# Reading the interface of a Fido domain minibinder

The starting design is a 94-residue minibinder that sits against a Fido domain-containing protein from Desulfolutivibrio, mainly through its third, fourth and fifth helices.

Starting design: MSSADYFESEEDFIEKARELLDALEDPDIEDDDDAFAKFVKENADEIIAAFDKGLFSDDEEADKIIKKITKKVQKKPKAVKALNKKYFEFFGLN

Target, possibly one domain of the full protein: MDTPFECVTLAEIVEANRRLITRFGGRHALMQPGSLEHALARVHGVIPGDPDLPTTTAKAAFLCLRLAQGHFFFDGNKRTAFWTCKATLHLNGFNLSLDTGDVVGRMVSMALKEMDVAAVECWLLTGLTRR

Predicted complex (target, then binder):
Amino acid sequence: MDTPFECVTLAEIVEANRRLITRFGGRHALMQPGSLEHALARVHGVIPGDPDLPTTTAKAAFLCLRLAQGHFFFDGNKRTAFWTCKATLHLNGFNLSLDTGDVVGRMVSMALKEMDVAAVECWLLTGLTRR
Amino acid sequence: MSSADYFESEEDFIEKARELLDALEDPDIEDDDDAFAKFVKENADEIIAAFDKGLFSDDEEADKIIKKITKKVQKKPKAVKALNKKYFEFFGLN
């Protein structure tokens, strides 16, 4: 129950984007490798920052938000963001179950800079269950 | 056919997404829960394709249109239910 935070790796996030691009079209290119590394350093506690990320869900929310907003990839940023969030939560013993329109609406709200980490975390909690 | 092949271009996507939003904003559809659910059910493939492309697109105009569509759909339980089967297929989460 009180296990250490586990996260998908940089390589896994890049591969997830590649698979999404292959399946759905577009261009696979990591445009901002430093930004992705920085986001991972934040959730692993390697570097400090604002906001604090005290919980697994806050860390997953932060990754989701940064990937959705940051244009780290040429294409598929929102899709890669949601995959990363769900996969990371799965590694920590959670399942995430949310309606199609809810996911789409929230992901575009993140891209439009209308949500902060706390709002994303609150949203994730509405669909979160133990595996 | 994947949703990525449904639209010929970003401009085609935005045009079709706007047409979809305009239809959902028609008072005869928006103000009648049964008409709304019927429209969503009859156009489910196009709506899911638009959602799929909207999750892929990095266009602010497209994001605003898709946000409005999702907000209207999420208020209507029958419409949400009609799309949930497609969601499992769409995200590959099964």

Binder helix 3 and the loop after it lie against target F24 and the stretch from D75 to R79. Helix 4 covers target V104, V108 and L112, while helix 5 reaches target D99 and T100. All structures and binding effects here are computed, not measured, and may be mistaken.

Each variant is made from, and compared with, the parent sequence, meaning the best design so far. Residues belong to the binder unless marked as the target's.

## 1. N84→L

What happens when leucine replaces this helix 5 asparagine?

Result: Predicted affinity is much lower. N84 hydrogen-bonds to target D99, which a leucine side chain cannot do. Losing that bond is a plausible cause, though the variant has no reliable modelled pose to inspect. N84 stays.

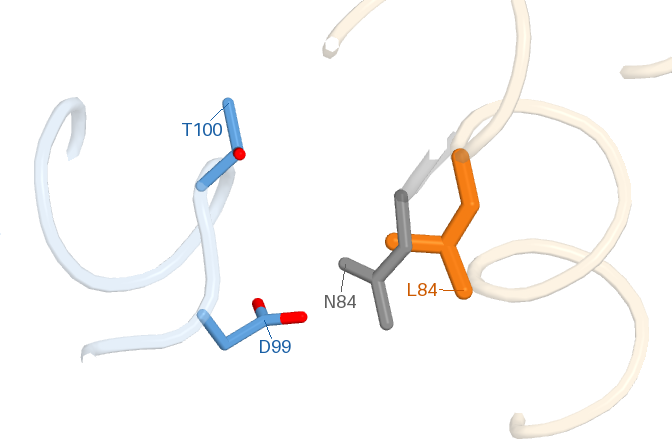
N84→L beside target D99 and T100, with the old side chain gray, the new one orange and target residues blue. Here and below, any dashes link polar atoms that lie close in one sampled model; the description keeps to bonds found in a majority of the models.

## 2. D52→F and F56→Y

How does helix 3 respond to an added ring and an added hydroxyl?

Result: The pair gives much lower predicted affinity and is dropped. In the parent sequence, D52 touches target F24 and forms a salt bridge with target R79, while F56 nestles among target I21, G25, G26, D75 and G76. The variant's placement is uncertain, and neither substitution can be blamed alone.

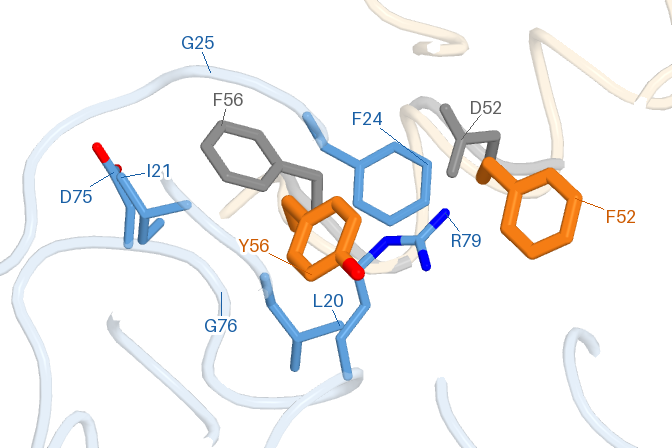
D52→F and F56→Y overlaid on the parent pose, near target I21, F24 and R79.

## 3. S57→Q and Q74→F

Is there room for larger side chains in the loop and on helix 4?

Result: Predicted affinity falls sharply, so the parent sequence stands. S57 hydrogen-bonds through its backbone to target K78, and Q74 rests on target G101 and D102. Phenylalanine may suit that acidic edge poorly, but without a trustworthy pose or separate tests this is a guess.

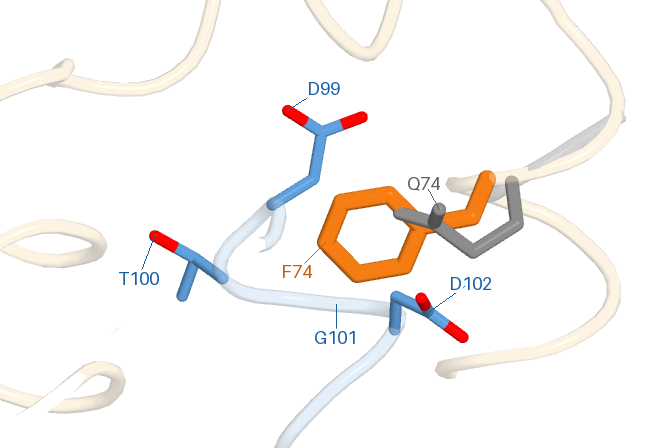
Q74→F overlaid on the parent pose, beside target D99 to D102.

## 4. K67→Y and N84→H

What do polar rings on helices 4 and 5 bring?

Result: This variant has lower predicted affinity and is set aside. Y67 spreads over target V108, S109 and L112 but gives up lysine's salt bridge to target E114. H84 only grazes target D99. That lost hydrogen bond echoes variant 1, although either substitution could contribute.

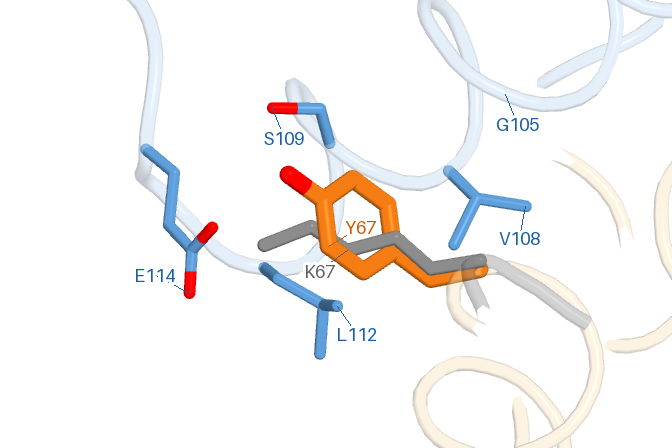
K67→Y with target V108, S109, L112 and E114.

## 5. F51→Q

How does an amide compare with a phenyl ring on helix 3?

Result: Predicted affinity is lower, and F51 stays. Both side chains lie against target V104, and Y87 even gains contact with target G101. Glutamine is probably a poorer partner for the nonpolar valine: a contact can survive while its chemistry worsens.

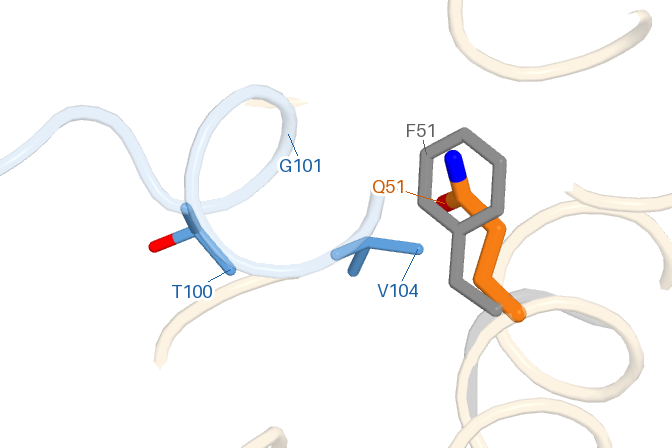
F51→Q with target T100, G101 and V104.

## 6. F56→Y

What does the tyrosine from variant 2 do alone?

Result: It gives higher predicted affinity and enters the parent sequence. The ring still meets target I21, D75 and G76, now touches target F24, and carries a hydroxyl that bonds to the target G25 backbone. Nearby, D58 leaves target H71 and gains a hydrogen bond to the target G76 backbone.

Tyrosine seems to add a polar anchor while preserving aromatic packing. In hindsight, variant 2 points to D52→F, alone or in that combination.

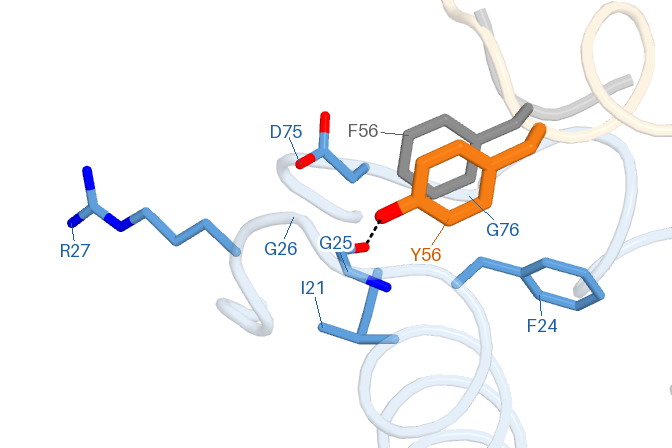
F56→Y among target I21, F24, G25, D75 and G76.

## 7. L55→A and Q74→E

What follows from trimming helix 3 and adding an acid to helix 4?

Result: Much lower predicted affinity follows, and neither substitution is kept. L55 fits against target R79, V104 and M107, where alanine would likely leave a gap. E74 could also be repelled by target D99 and D102. No dependable pose emerges to support either idea.

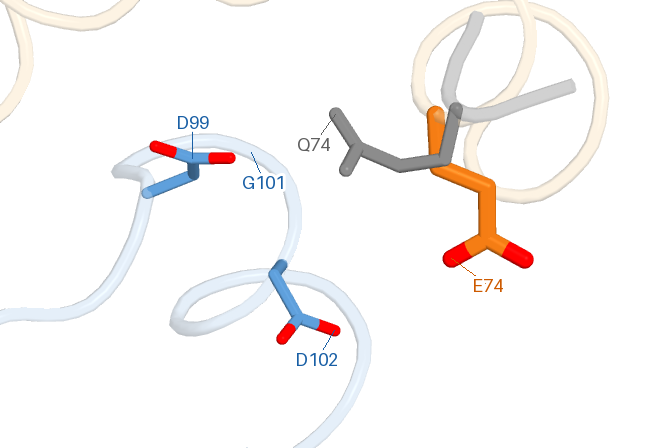
Q74→E with target D99, G101 and D102.

## 8. D58→E and F91→Q

How do a longer acid in one loop and an amide in the tail fare?

Result: Predicted affinity is higher, and both carry forward. E58 keeps the hydrogen bonds to target G76 and N77, adds one to the latter's backbone, and no longer crowds the negative charge of target D75. Q91 gives up phenylalanine's packing against target F82 and V103. The contacts suggest E58 as the helpful change, but it is not tested alone.

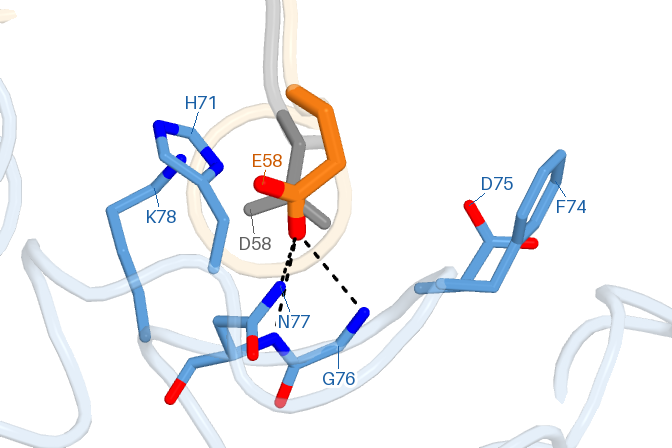
D58→E with target H71, D75, G76 and N77.

## 9. A4→F, K64→L, K67→D and L93→T

What if helix 4 exchanges two lysines while both ends of the chain change?

Result: Predicted affinity is far lower; all four are discarded. F4 makes fuller contact with target F24, L64 still meets target L112, and position 93 has no lasting contact before or after. D67 hydrogen-bonds to target S109 but replaces the salt bridge to target E114 with like charges side by side. That repulsion is a reasonable suspect, even though K71 takes over the bridge.

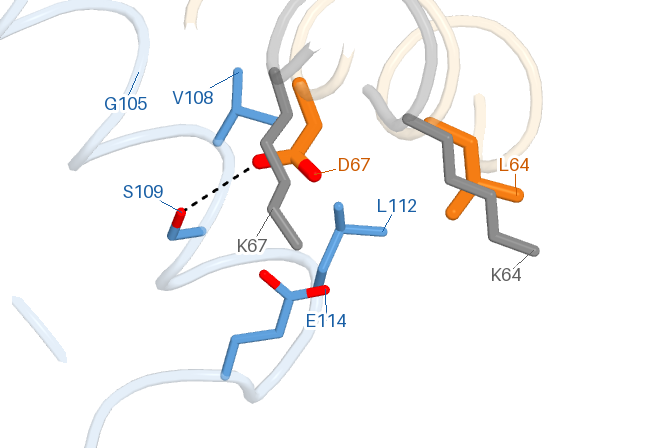
K64→L and K67→D with target S109, L112 and E114.

## 10. F90→S

Does it matter when a helix 5 ring shrinks to serine?

Result: It does: predicted affinity is lower, so F90 remains. Neither residue holds a steady contact with the target, leaving the result unexplained by the interface. The ring may support the binder's own fold.

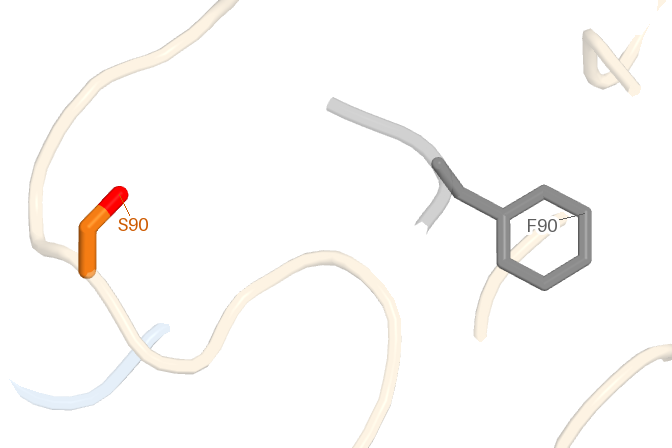
F90→S, with the parent binder overlaid on the variant's pose and no target residue close enough to draw.

## 11. D52→I and T70→G

What comes of isoleucine on helix 3 and glycine on helix 4?

Result: The variant is much lower in predicted affinity and is not kept. Its pose is unresolved. Isoleucine cannot make D52's salt bridge to target R79, and glycine removes the side chain that T70 lays on target V104 and G105. Glycine may also loosen the helix, though the pair does not separate these effects.

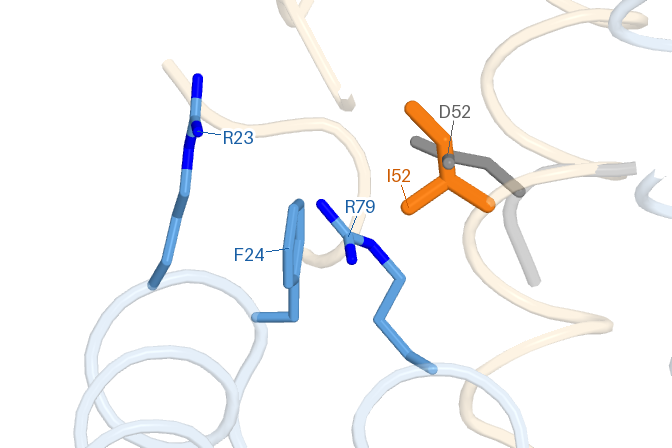
D52→I with target R23, F24 and R79.

## 12. E58→K and Y87→R

How does the target receive positive charges in the loop and on helix 5?

Result: Predicted affinity drops steeply, leaving the parent sequence unchanged. Lysine cannot accept the hydrogen bonds that E58 takes from target G76 and N77, and arginine replaces a ring resting on target T100. Either might matter, and the variant cannot be placed reliably.

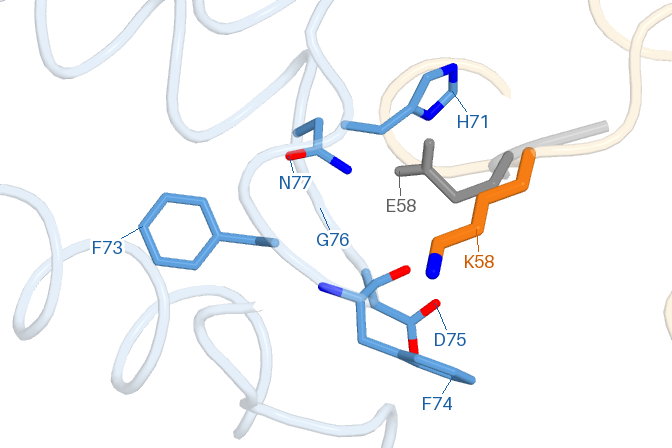
E58→K overlaid on the parent pose, near target H71, D75, G76 and N77.

## 13. E58→S and N94→Y

What about serine in that loop, with tyrosine ending the chain?

Result: Again predicted affinity is much lower, and the pair is dropped. Serine may be too short to reach the target from position 58. N94 has no regular partner to lose, but tyrosine could bring problems of its own. With no settled pose, the cause stays open.

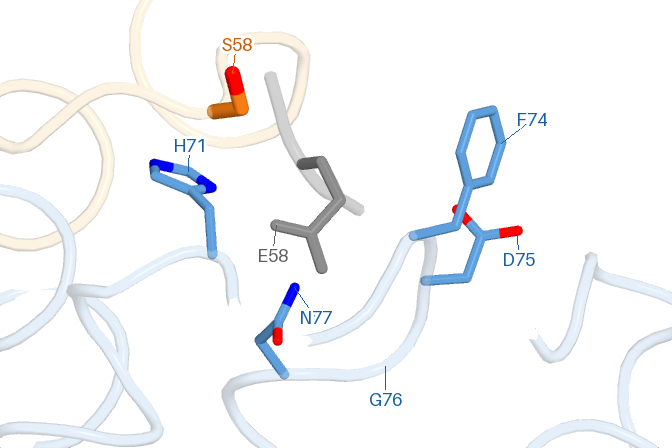
E58→S overlaid on the parent pose, near target H71, G76 and N77.

## 14. Y87→Q

What changes when glutamine replaces this helix 5 tyrosine?

Result: Predicted affinity is about the same, and the parent sequence keeps Y87. Q87 lets go of target T100, while F88 picks up that contact. The neighboring ring may make up for the loss.

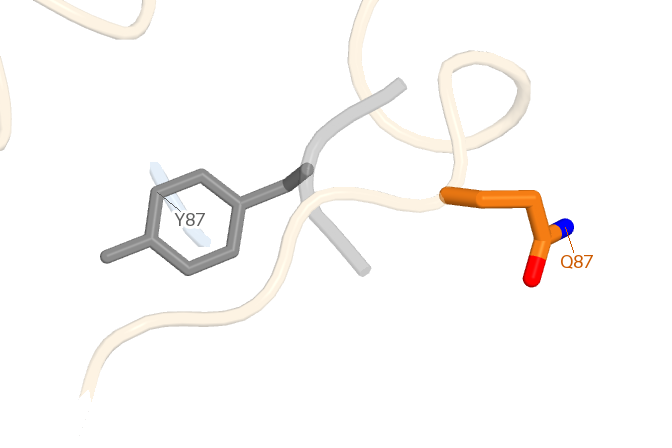
Y87→Q, with the parent binder overlaid on the variant's pose and no target residue within drawing range.

## 15. G54→V and N94→P

How do valine in helix 3 and a terminal proline fit?

Result: Together they give higher predicted affinity and join the parent sequence. V54 retains the backbone hydrogen bond to target K78 and adds packing against target V108, while L55 gains a backbone-to-backbone bond with target R79. P94 merely brushes target F82 and K86. Valine plausibly fills space that glycine leaves empty, though proline may contribute.

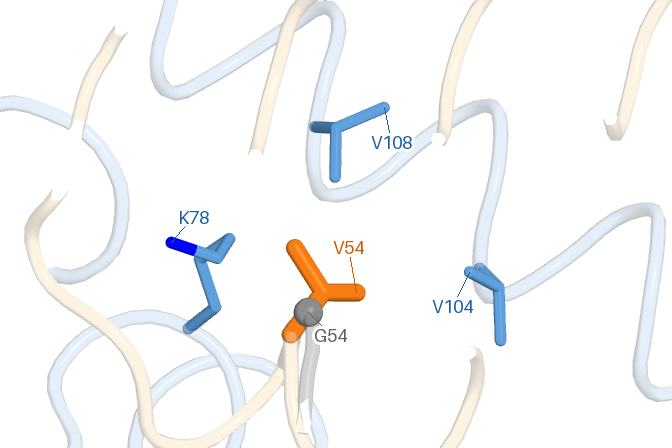
G54→V with target K78, V104 and V108.

## 16. D52→I, E58→N, K67→L and P94→I

What happens when three charged side chains become neutral and the last residue becomes isoleucine?

Result: Predicted affinity is higher, and all four are kept. I52 stays against target F24, now as a nonpolar partner. N58 trades the bonds to target G76 and N77 for one to target H71. L67 leaves target V108 and E114 to rest on target G105 and L112. I94 touches target T100 and bonds through its backbone to target R79, while the G92 backbone bonds to target R23.

Better hydrophobic matching and an anchored tail may outweigh the lost polar contacts, but no single substitution earns the credit. I52 is tolerated here, which turns suspicion in variant 11 toward T70→G.

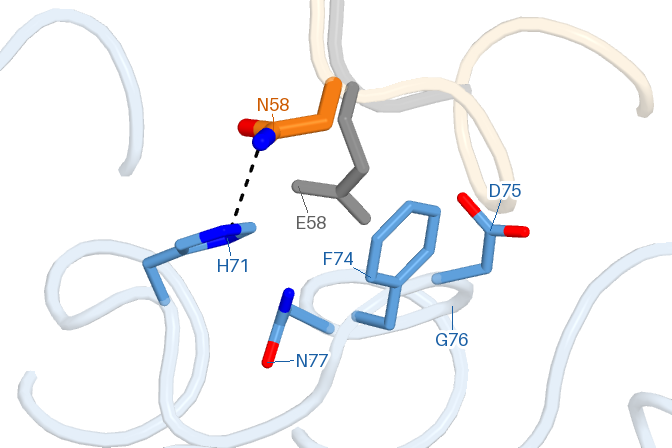
E58→N with target H71, D75, G76 and N77.

## What this target wants

Variant 16 is the best design overall, with a confidently modelled interface and much higher predicted affinity than the start. It carries D52→I, G54→V, F56→Y, D58→N, K67→L, F91→Q and N94→I.

Final design: MSSADYFESEEDFIEKARELLDALEDPDIEDDDDAFAKFVKENADEIIAAFIKVLYSNDEEADKIILKITKKVQKKPKAVKALNKKYFEFQGLI

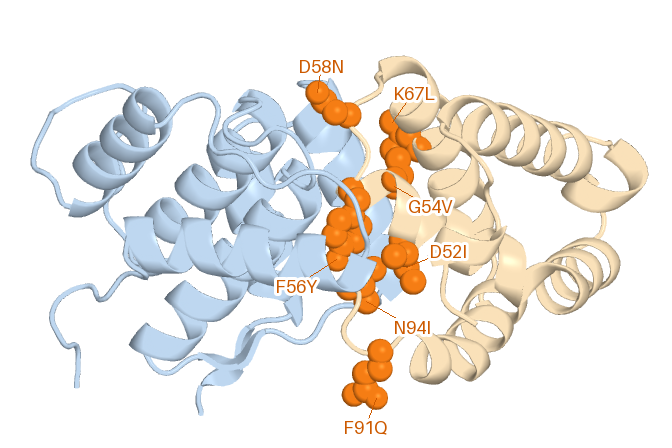
The final complex, with the target pale blue, the binder pale orange and side chains that differ from the start as orange spheres.

The predictions favor a largely hydrophobic face, formed by F51, V54, L55, L67 and T70, over the target helix bearing V104, M107, V108 and L112. Beside target F24, they favor tyrosine at binder position 56, the only gain isolated by a single substitution, and accept isoleucine at 52.

Polar anchors surround this face. D63 forms a salt bridge with target K78, Q74 and N84 hydrogen-bond to target D99, and backbone groups hold target K78 and R79. Position 58 appears to suit glutamate or asparagine, which can bond to target N77 or H71 respectively. Position 87 tolerates glutamine.

The predictions argue against leucine at 84, glutamine at 51 and serine at 90, even though the last makes no steady target contact. Combined substitutions warn, less certainly, against shrinking 55 or 70, phenylalanine at 52 or 74, lysine or serine at 58, and acids at 67 or 74 near the target's own negative charges.